Nanobody design against an Actinomycetes prevent-host-death protein

A tryptophan sits in one of the target's helices at this site, with glutamates on a neighbouring helix and a stretch of mixed hydrophobic and basic residues further along the chain. The target is a prevent-host-death protein from Actinomycetes, possibly just one domain of it, and the binder is a nanobody. All structures and binding changes here are computational predictions, not measurements.

Target sequence: MTARAFPFSDLIRKQTAVFPALADADVVLERRDAENLVLSRAERFEAKDAAVRLLARTVAIIAKSNRGLAEDVFAQELPWLTWLPEEGRVEAVAELLDQLIAGAATGLFTPFARDLIAWQHTAEIHARPELAHRLAGPFEEHDFTEVSRPLDGDDETA

Starting nanobody: QVQLVESGGGLVQPGGRLRLSCAASGFTGSNYSMQWYRQSPGTERELVAAISASGSYTDYGDSVKGRFTISRDNAKTTVYLEMNSLKPEDTATYYCSAGRHFRAYWGRGTQVTVSS

This is the structural model for those sequences.
């Protein structure tokens, strides 16, 4: 869902533009040198929170009964997992599912959201073979081009 | 728990300079390289610079060679990206990354905007 965005200063200076936009959707407040903020009607926020908690608890119950099924279904919703090596894909699914289950228990989904984004970005790098070897395991010196740029001017032997 | 925190982004004019920092914490062991990537909306994440665990080897994306310098401090807990001669096409969110065991850890990113 795409929320309307306003500069943060509009919350102070142009309330007649910002507050009516809340009737239809959440509002994004953009800040110059900081994270964007979201302004939301309490009723809408609470409704979403309740739905998310119910859905997350439902997934947790399914995972307790049949972990393999829960992992398979969960993975189907994340098609970029196919870009990861098999070992990475198995780890990503297990970790993300565990984070979601932990969120259901605690009400805090920030660790899940952070790890989801991180795994997606990792998968995107793996989809590019020229970059993938830098992520495949412990980085070794020979995995980098030794095309250093000596900055002391000793590159000229003449 | 591994954390990477970027800082130093902002609005700057063409030809200007910025220095990005990435503070790393929570690593067990120290044999990992550090990288900077960047991404604009609608594009793929692009390698900007990488530095080996020892700091002895660096790599740069073609579009930034000669203008950007990656370094890390003696404690190897912070990596830097010195950006000179900035151009509008350098506008992007810059992400710090550290790689280990097929898994990358990522910071939240810091925005760099190059505009007059």
């Amino acid at each position: 869902m795409t929320a309307r965005a306003f500069p943060f200063s509009d919350l102070i200076r142009k309330q007649t533009a910002v507050f009516p936009a809340l009737a239809d959707a959440d509002v994004v407040l953009e800040r110059r040198d900081a994270e964007n903020l979201v302004l939301s009607r309490a009723e809408r926020f609470e409704a979403k929170d309740a739905a998310v908690r119910l859905l997350a608890r439902t997934v947790a119950i399914i995972a307790k009964s049949n972990r393999g099924l829960a992992e398979d279904v969960f993975a189907q919703e994340l098609p970029w997992l196919t870009w990861l090596p098999e070992e990475g894909r198995v780890e990503a699914v297990a970790e993300l599912l565990d984070q979601l289950i932990a969120g259901a228990a605690t009400g805090l989904f920030t660790p899940f959201a952070r790890d989801l984004i991180a795994w997606q970005h990792t998968a995107e790098i793996h989809a590019r073979p020229e970059l993938a070897h830098r992520l495949a395991g412990p980085f070794e010196e020979h995995d980098f081009t030794e095309v250093s740029r000596p900055l002391d001017g000793d590159d000229e032997t003449a | 728990q591994v954390q990477l925190v970027e800082s130093g982004g902002g609005l700057v004019q063409p030809g200007g300079r910025l220095r990005l920092s990435c503070a790393a914490s929570g690593f067990t062991g120290s044999n990992y390289s550090m990288q900077w990537y960047r991404q604009s909306p609608g594009t793929e994440r692009e390698l900007v610079a990488a530095i080996s665990a020892s700091g002895s080897y660096t790599d740069y994306g073609d579009s930034v060679k000669g203008r950007f310098t990656i370094s890390r401090d003696n404690a190897k807990t912070t990596v830097y990206l010195e950006m000179n001669s900035l151009k509008p096409e350098d506008t992007a969110t810059y992400y710090c990354s550290a790689g280990r065991h097929f898994r990358a850890y990522w910071g939240r990113g810091t925005q760099v905007t190059v505009s007059s």

Numbering is sequential along each chain and follows no antibody scheme. At the start, the nanobody's CDR3 places F102 against target E87, R103 against target E95 and W119, and A104 against target T122 and L135. Framework W106 lies on target A118, H121 and I125, and D59 in CDR2 forms a salt bridge with target R134. Every mutation is in the nanobody, and each round is compared with the baseline, the best design so far.

Round 1 combines Y57G and F102Y, and predicted affinity increases. In CDR3, F102 only rests against target E87. The tyrosine covers target P85, E87 and G88, hydrogen bonds to E91 and makes a backbone hydrogen bond with H126. A ring with a hydroxyl plausibly suits this acidic patch. In CDR2, the glycine gives up the old tyrosine's contact with target E141. The pose also shifts, so the gain belongs to the pair, and both enter the baseline.

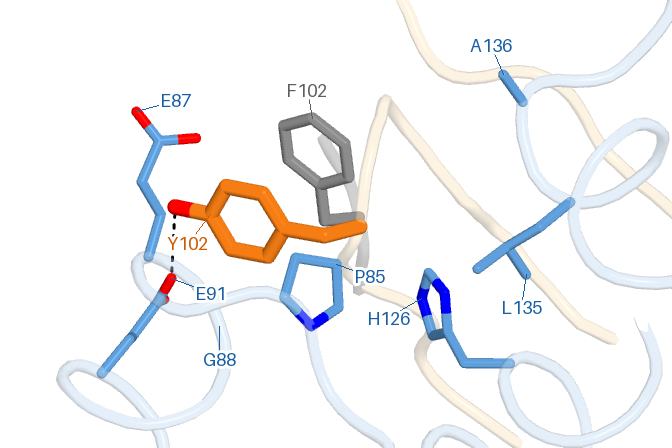
F102Y near target P85, E87, G88, E91 and H126, with the old side chain in gray, the new one in orange and target residues in blue. In every panel, a dashed line is a polar contact in that particular model; the text follows the consensus of the predictions, so the two can differ.

Round 2 tries A50T in CDR2, and predicted binding is essentially unchanged. The alanine has no consistent partner in this baseline, while the threonine meets target P138 in a shifted pose. That extra contact seems to add little, and A50 stays.

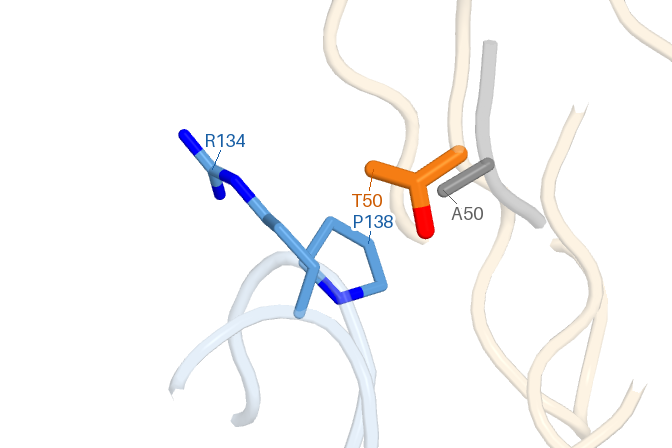
A50T beside target R134 and P138.

Round 3 pairs S56Q in CDR2 with G99N in CDR3, for a predicted loss. Position 56 makes no lasting target contact as either residue. The asparagine just grazes target L135, which the glycine does not reach, and the pose moves. A polar amide may sit poorly beside a leucine, but the contacts offer no clear explanation. Neither mutation is kept.

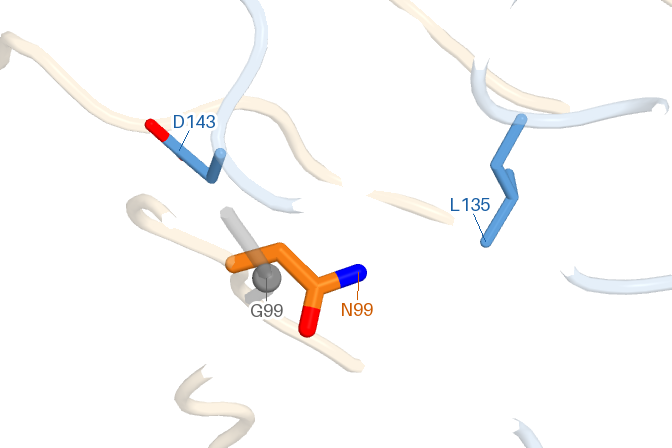
G99N with target L135 and D143.

Round 4 brings Q35L, T58N and D59E, which together are expected to reduce affinity. In CDR1, Q35 brushes target R134 and L135, whereas the leucine lies against target F139 as the nanobody repositions. In CDR2, position 58 stays off the target, and E59 preserves the salt bridge to target R134. With no major contact lost, the cause is unclear. The baseline stands.

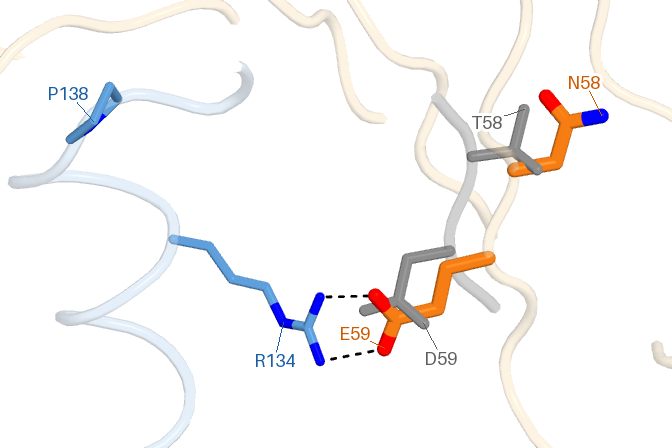
D59E and T58N near target R134 and P138.

Round 5 introduces S33F in CDR1 and G99F in CDR3, and predicted binding is weaker. Neither original residue holds a steady contact, while the new rings reach target L135 and I125, respectively. However, the pose shifts and the framework pays for it: Y37 leaves target I125, and E44 and R45 lose their packing and backbone hydrogen bond, respectively, with target R128. The added bulk probably displaces contacts worth more than it supplies. Both mutations are dropped.

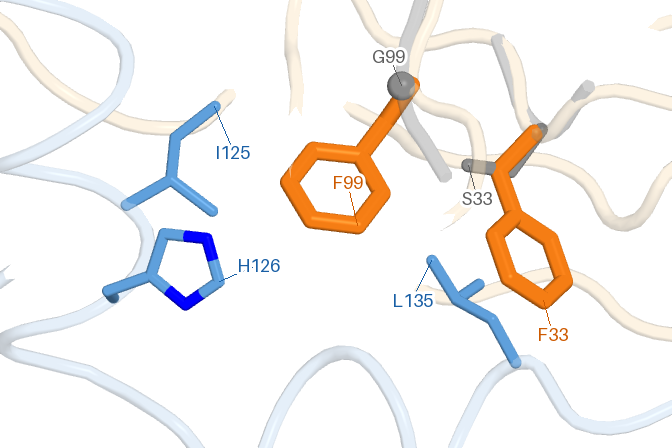
S33F and G99F with target I125, H126 and L135, the old binder laid onto the new pose.

Round 6 makes S54D, Y102D and R103L, and predicted affinity decreases sharply. The variant cannot be placed on the target with confidence, so only the old contacts offer clues. S54 in CDR2 has none, but Y102 carries the interactions from round 1, and R103 bridges target E91 and E95 while lying on W119. Removing that positive charge and adding an aspartate near the glutamates probably spoils the charge match. The variant is discarded.

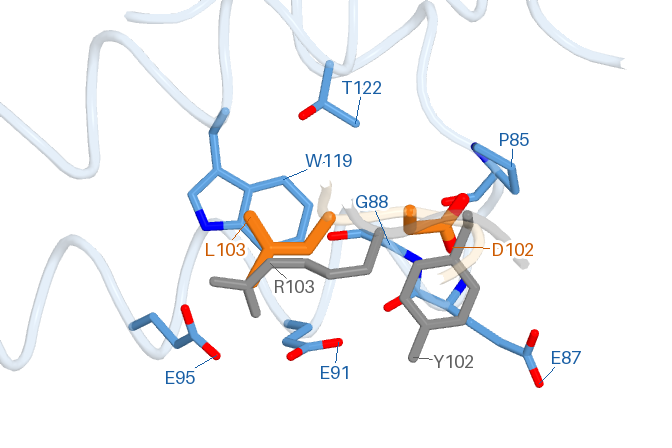
Y102D and R103L laid onto the earlier pose, near target E87, E91, E95 and W119.

Round 7 changes only A104I in CDR3, giving a predicted gain. The alanine touches target T122 and hydrogen bonds to it through the backbone. The isoleucine keeps both interactions and, with some adjustment of the pose, extends to target I125 and L135. The larger branched side chain appears to fill a hydrophobic space that alanine leaves open. I104 joins the baseline.

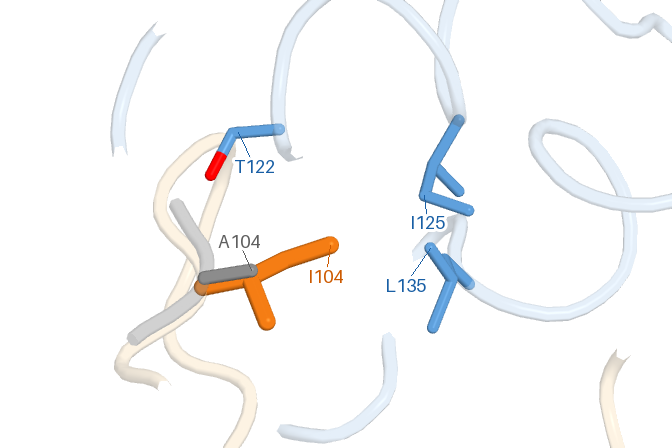
A104I among target T122, I125 and L135.

Round 8 tests I104V, and predicted affinity decreases. Valine retains the backbone hydrogen bond and the packing on target T122 and L135, but in the shifted pose it no longer reaches I125. The two side chains differ by one carbon, suggesting that this extra reach matters. Isoleucine stays.

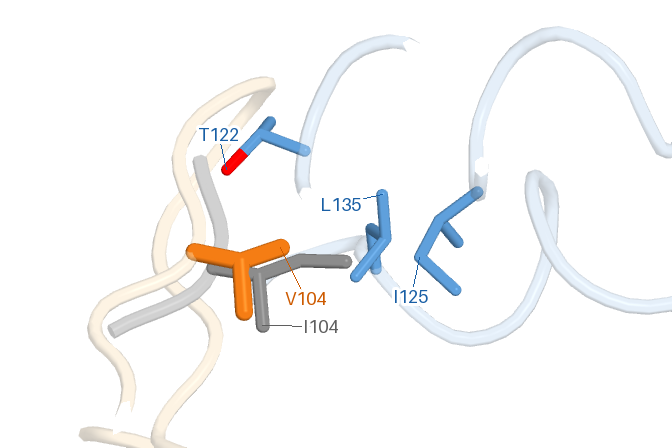
I104V among target T122, I125 and L135.

Round 9 combines G26A and R103D, with a large predicted loss. No reliable pose emerges. G26 in CDR1 has no regular target contact, whereas R103 pairs with target E91 and E95 and rests on W119. An aspartate there would face like charges, making it the likelier cause, although the two mutations are not separated. Neither is carried forward.

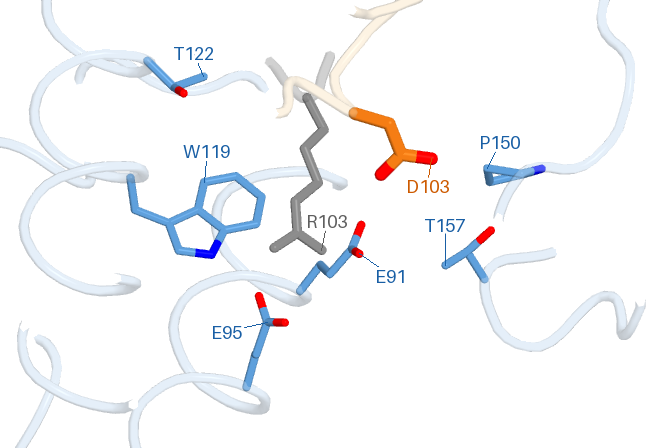
R103D laid onto the earlier pose, near target E91, E95, W119 and T122.

Round 10 puts S33H and Q35W into CDR1, and the pair is expected to reduce affinity. In this baseline neither position engages the target consistently. The histidine now meets target F139 and F144, the tryptophan meets L135, and the pose changes. As in round 5, new aromatic contacts do not pay off, perhaps because the rings disturb how the nanobody sits. The baseline is retained.

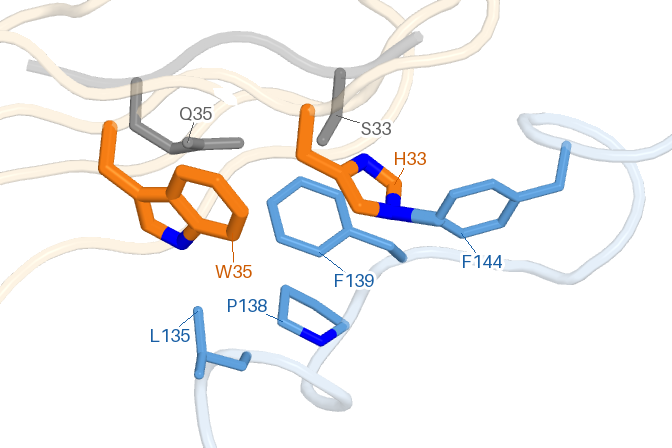
S33H and Q35W with target L135, P138, F139 and F144.

Round 11 makes F27Y, R103L and Y105S, and predicted binding is far weaker. Again the model finds no dependable pose. F27 in CDR1 and Y105 in CDR3 have no steady target partners, though they may support the loops. Leucine at 103 cannot form the arginine's salt bridges to target E91 and E95. Loss of R103 is the common thread with rounds 6 and 9, and this variant is also set aside.

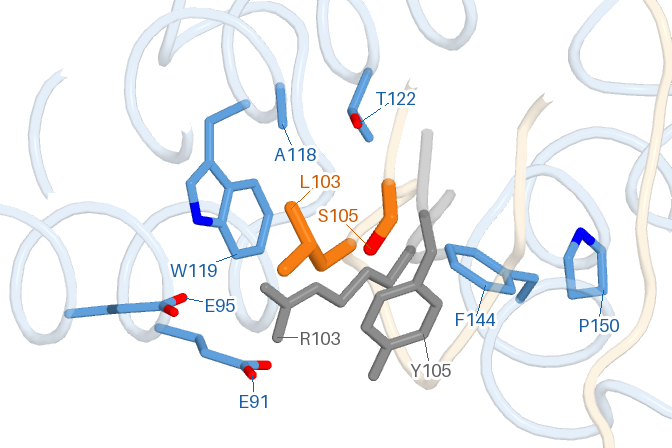
R103L and Y105S near target E91, E95, W119 and T122.

Round 12 tries T28F in CDR1, and predicted affinity holds about level. Neither side chain settles against the target. The pose shifts and nanobody S33 picks up a contact with target F139, without apparent benefit. T28 remains.

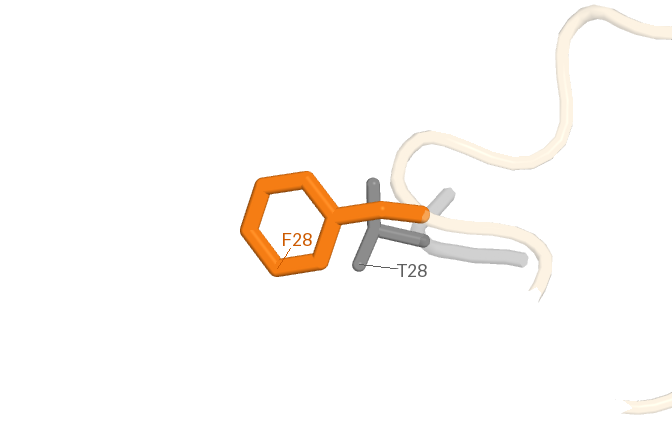
T28F, with the old binder laid onto the new pose and no target residue close enough to draw.

Round 13 brings M34D, S56V and G57K, which together are expected to enhance affinity. Position 34 in CDR1 stays off the target. In CDR2, V56 gains a glancing contact with target D143, and K57 skims that residue much as the glycine does. A lysine near an aspartate could help electrostatically, but no salt bridge appears, and these faint contacts in a shifted pose do not explain the result. All three enter the baseline.

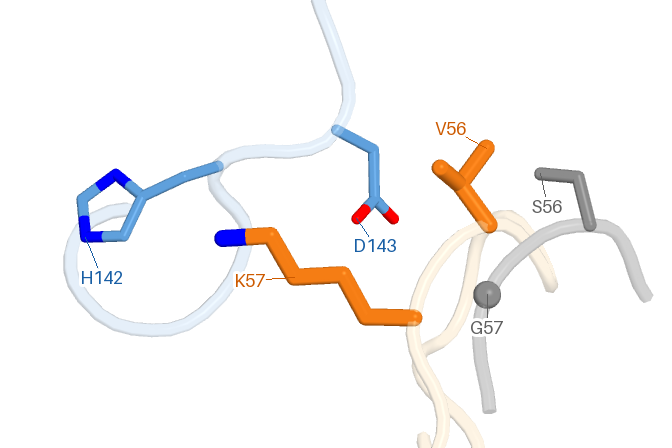
G57K and S56V near target H142 and D143.

Round 14 pairs G99A and R100K in CDR3, and predicted binding is stronger. The alanine lightly touches target L135, position 100 has no stable contact before or after, and framework E44 gains packing on target R128. A methyl group may fit where the asparagine and phenylalanine of earlier rounds are too large, or it may steady the loop, but the lysine could also contribute. Both are kept.

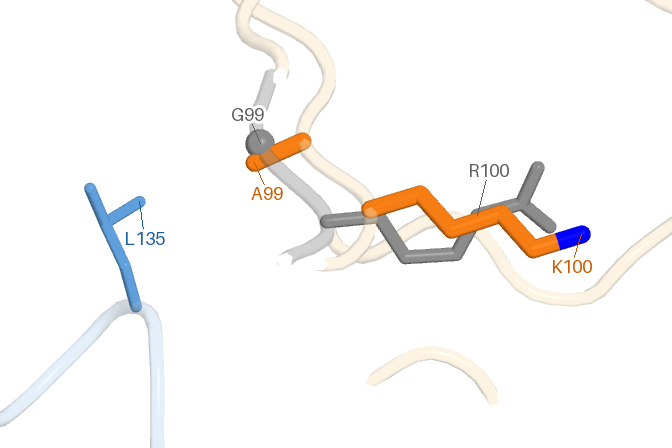
R100K and G99A with target L135.

Round 15 combines S33I, S52G and I104L, with no clear change in predicted affinity. I33 in CDR1 presses more closely on target F139 than the serine does, while G52 in CDR2 loosens its hold on the same ring. L104 keeps target T122 and L135 but misses I125. The pose moves, and framework R108 gains a salt bridge to target E35. Gains and losses may cancel, so leucine is not shown to equal isoleucine. The baseline stays.

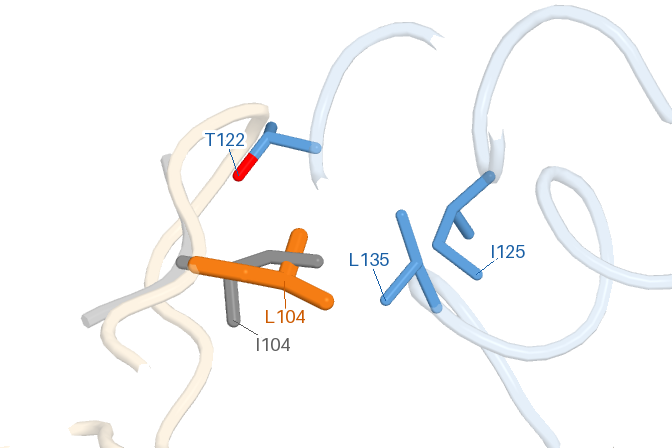
I104L among target T122, I125 and L135.

Round 16 makes Y102L and I104M in CDR3, and the predicted loss is large. L102 still covers target P85, E87 and G88, but loses the tyrosine's contact with E91 and its hydrogen bonds to E91 and H126. M104 touches target T122 and I125, but gives up L135 and the backbone hydrogen bond to T122. Hydrophobic contact alone seems insufficient for this loop. Neither mutation is adopted.

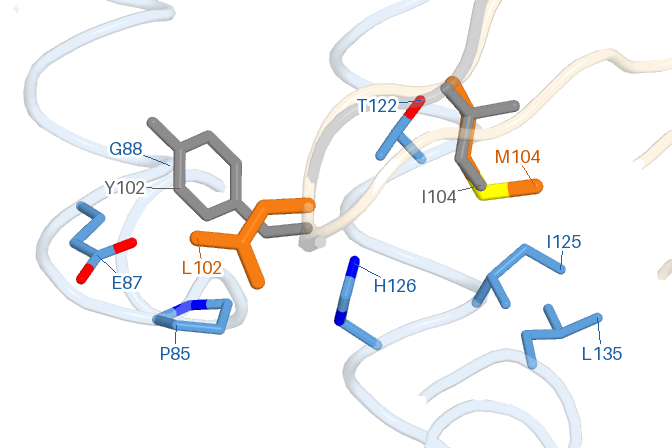
Y102L and I104M with target P85, E87, G88, T122, I125, H126 and L135.

Round 17 tries I51L and D59E in CDR2, and predicted binding stays about the same. The leucine loses a faint contact with target F139. The glutamate also leaves F139 as the pose shifts, but keeps the salt bridge to target R134. Either acid seems able to serve here, which suggests that the loss in round 4 involves the other mutations. The baseline is unchanged.

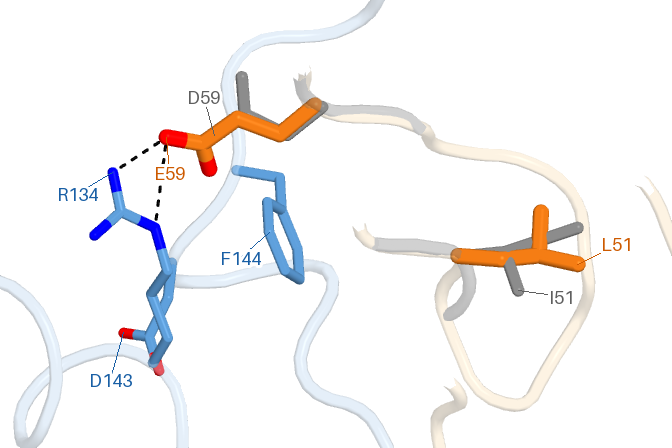
D59E and I51L near target R134, D143 and F144, the old binder laid onto the new pose.

The best design is the baseline from round 14, carrying M34D, S56V, Y57K, G99A, R100K, F102Y and A104I relative to the start. Its predicted binding is much stronger than the starting nanobody's, and its modelled interface is moderately confident.

Final nanobody: QVQLVESGGGLVQPGGRLRLSCAASGFTGSNYSDQWYRQSPGTERELVAAISASGVKTDYGDSVKGRFTISRDNAKTTVYLEMNSLKPEDTATYYCSAAKHYRIYWGRGTQVTVSS

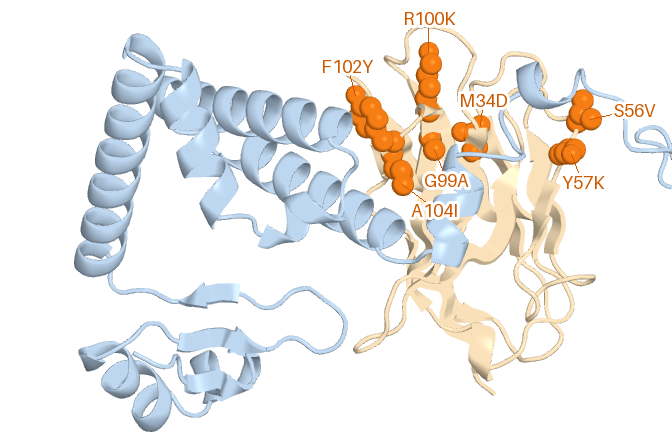
The final complex, with the target in pale blue, the nanobody in pale orange and side chains that differ from the start as orange spheres.

The predictions favor a binder anchored by three consecutive CDR3 residues. Position 102 suits a tyrosine, which lies on target P85, E87 and G88 and hydrogen bonds to E91. Position 103 suits an arginine, which bridges target E91 and E95 and rests on W119, although it is never mutated alone. Position 104 suits an isoleucine spanning target T122, I125 and L135, the preference best supported by single mutations.

Around this core, the models favor an acid at 59 for target R134 and a small residue at 99, while A50, S52 and D59 lie against target F139. The framework adds Y37 and W106 on target I125, L47 on R134, E44 on R128 and R45 on H121, none of them varied here. The predictions argue against removing the charge at 103, placing acids near the target's glutamates, shortening 104, or crowding positions 33, 35 and 99 with aromatic rings.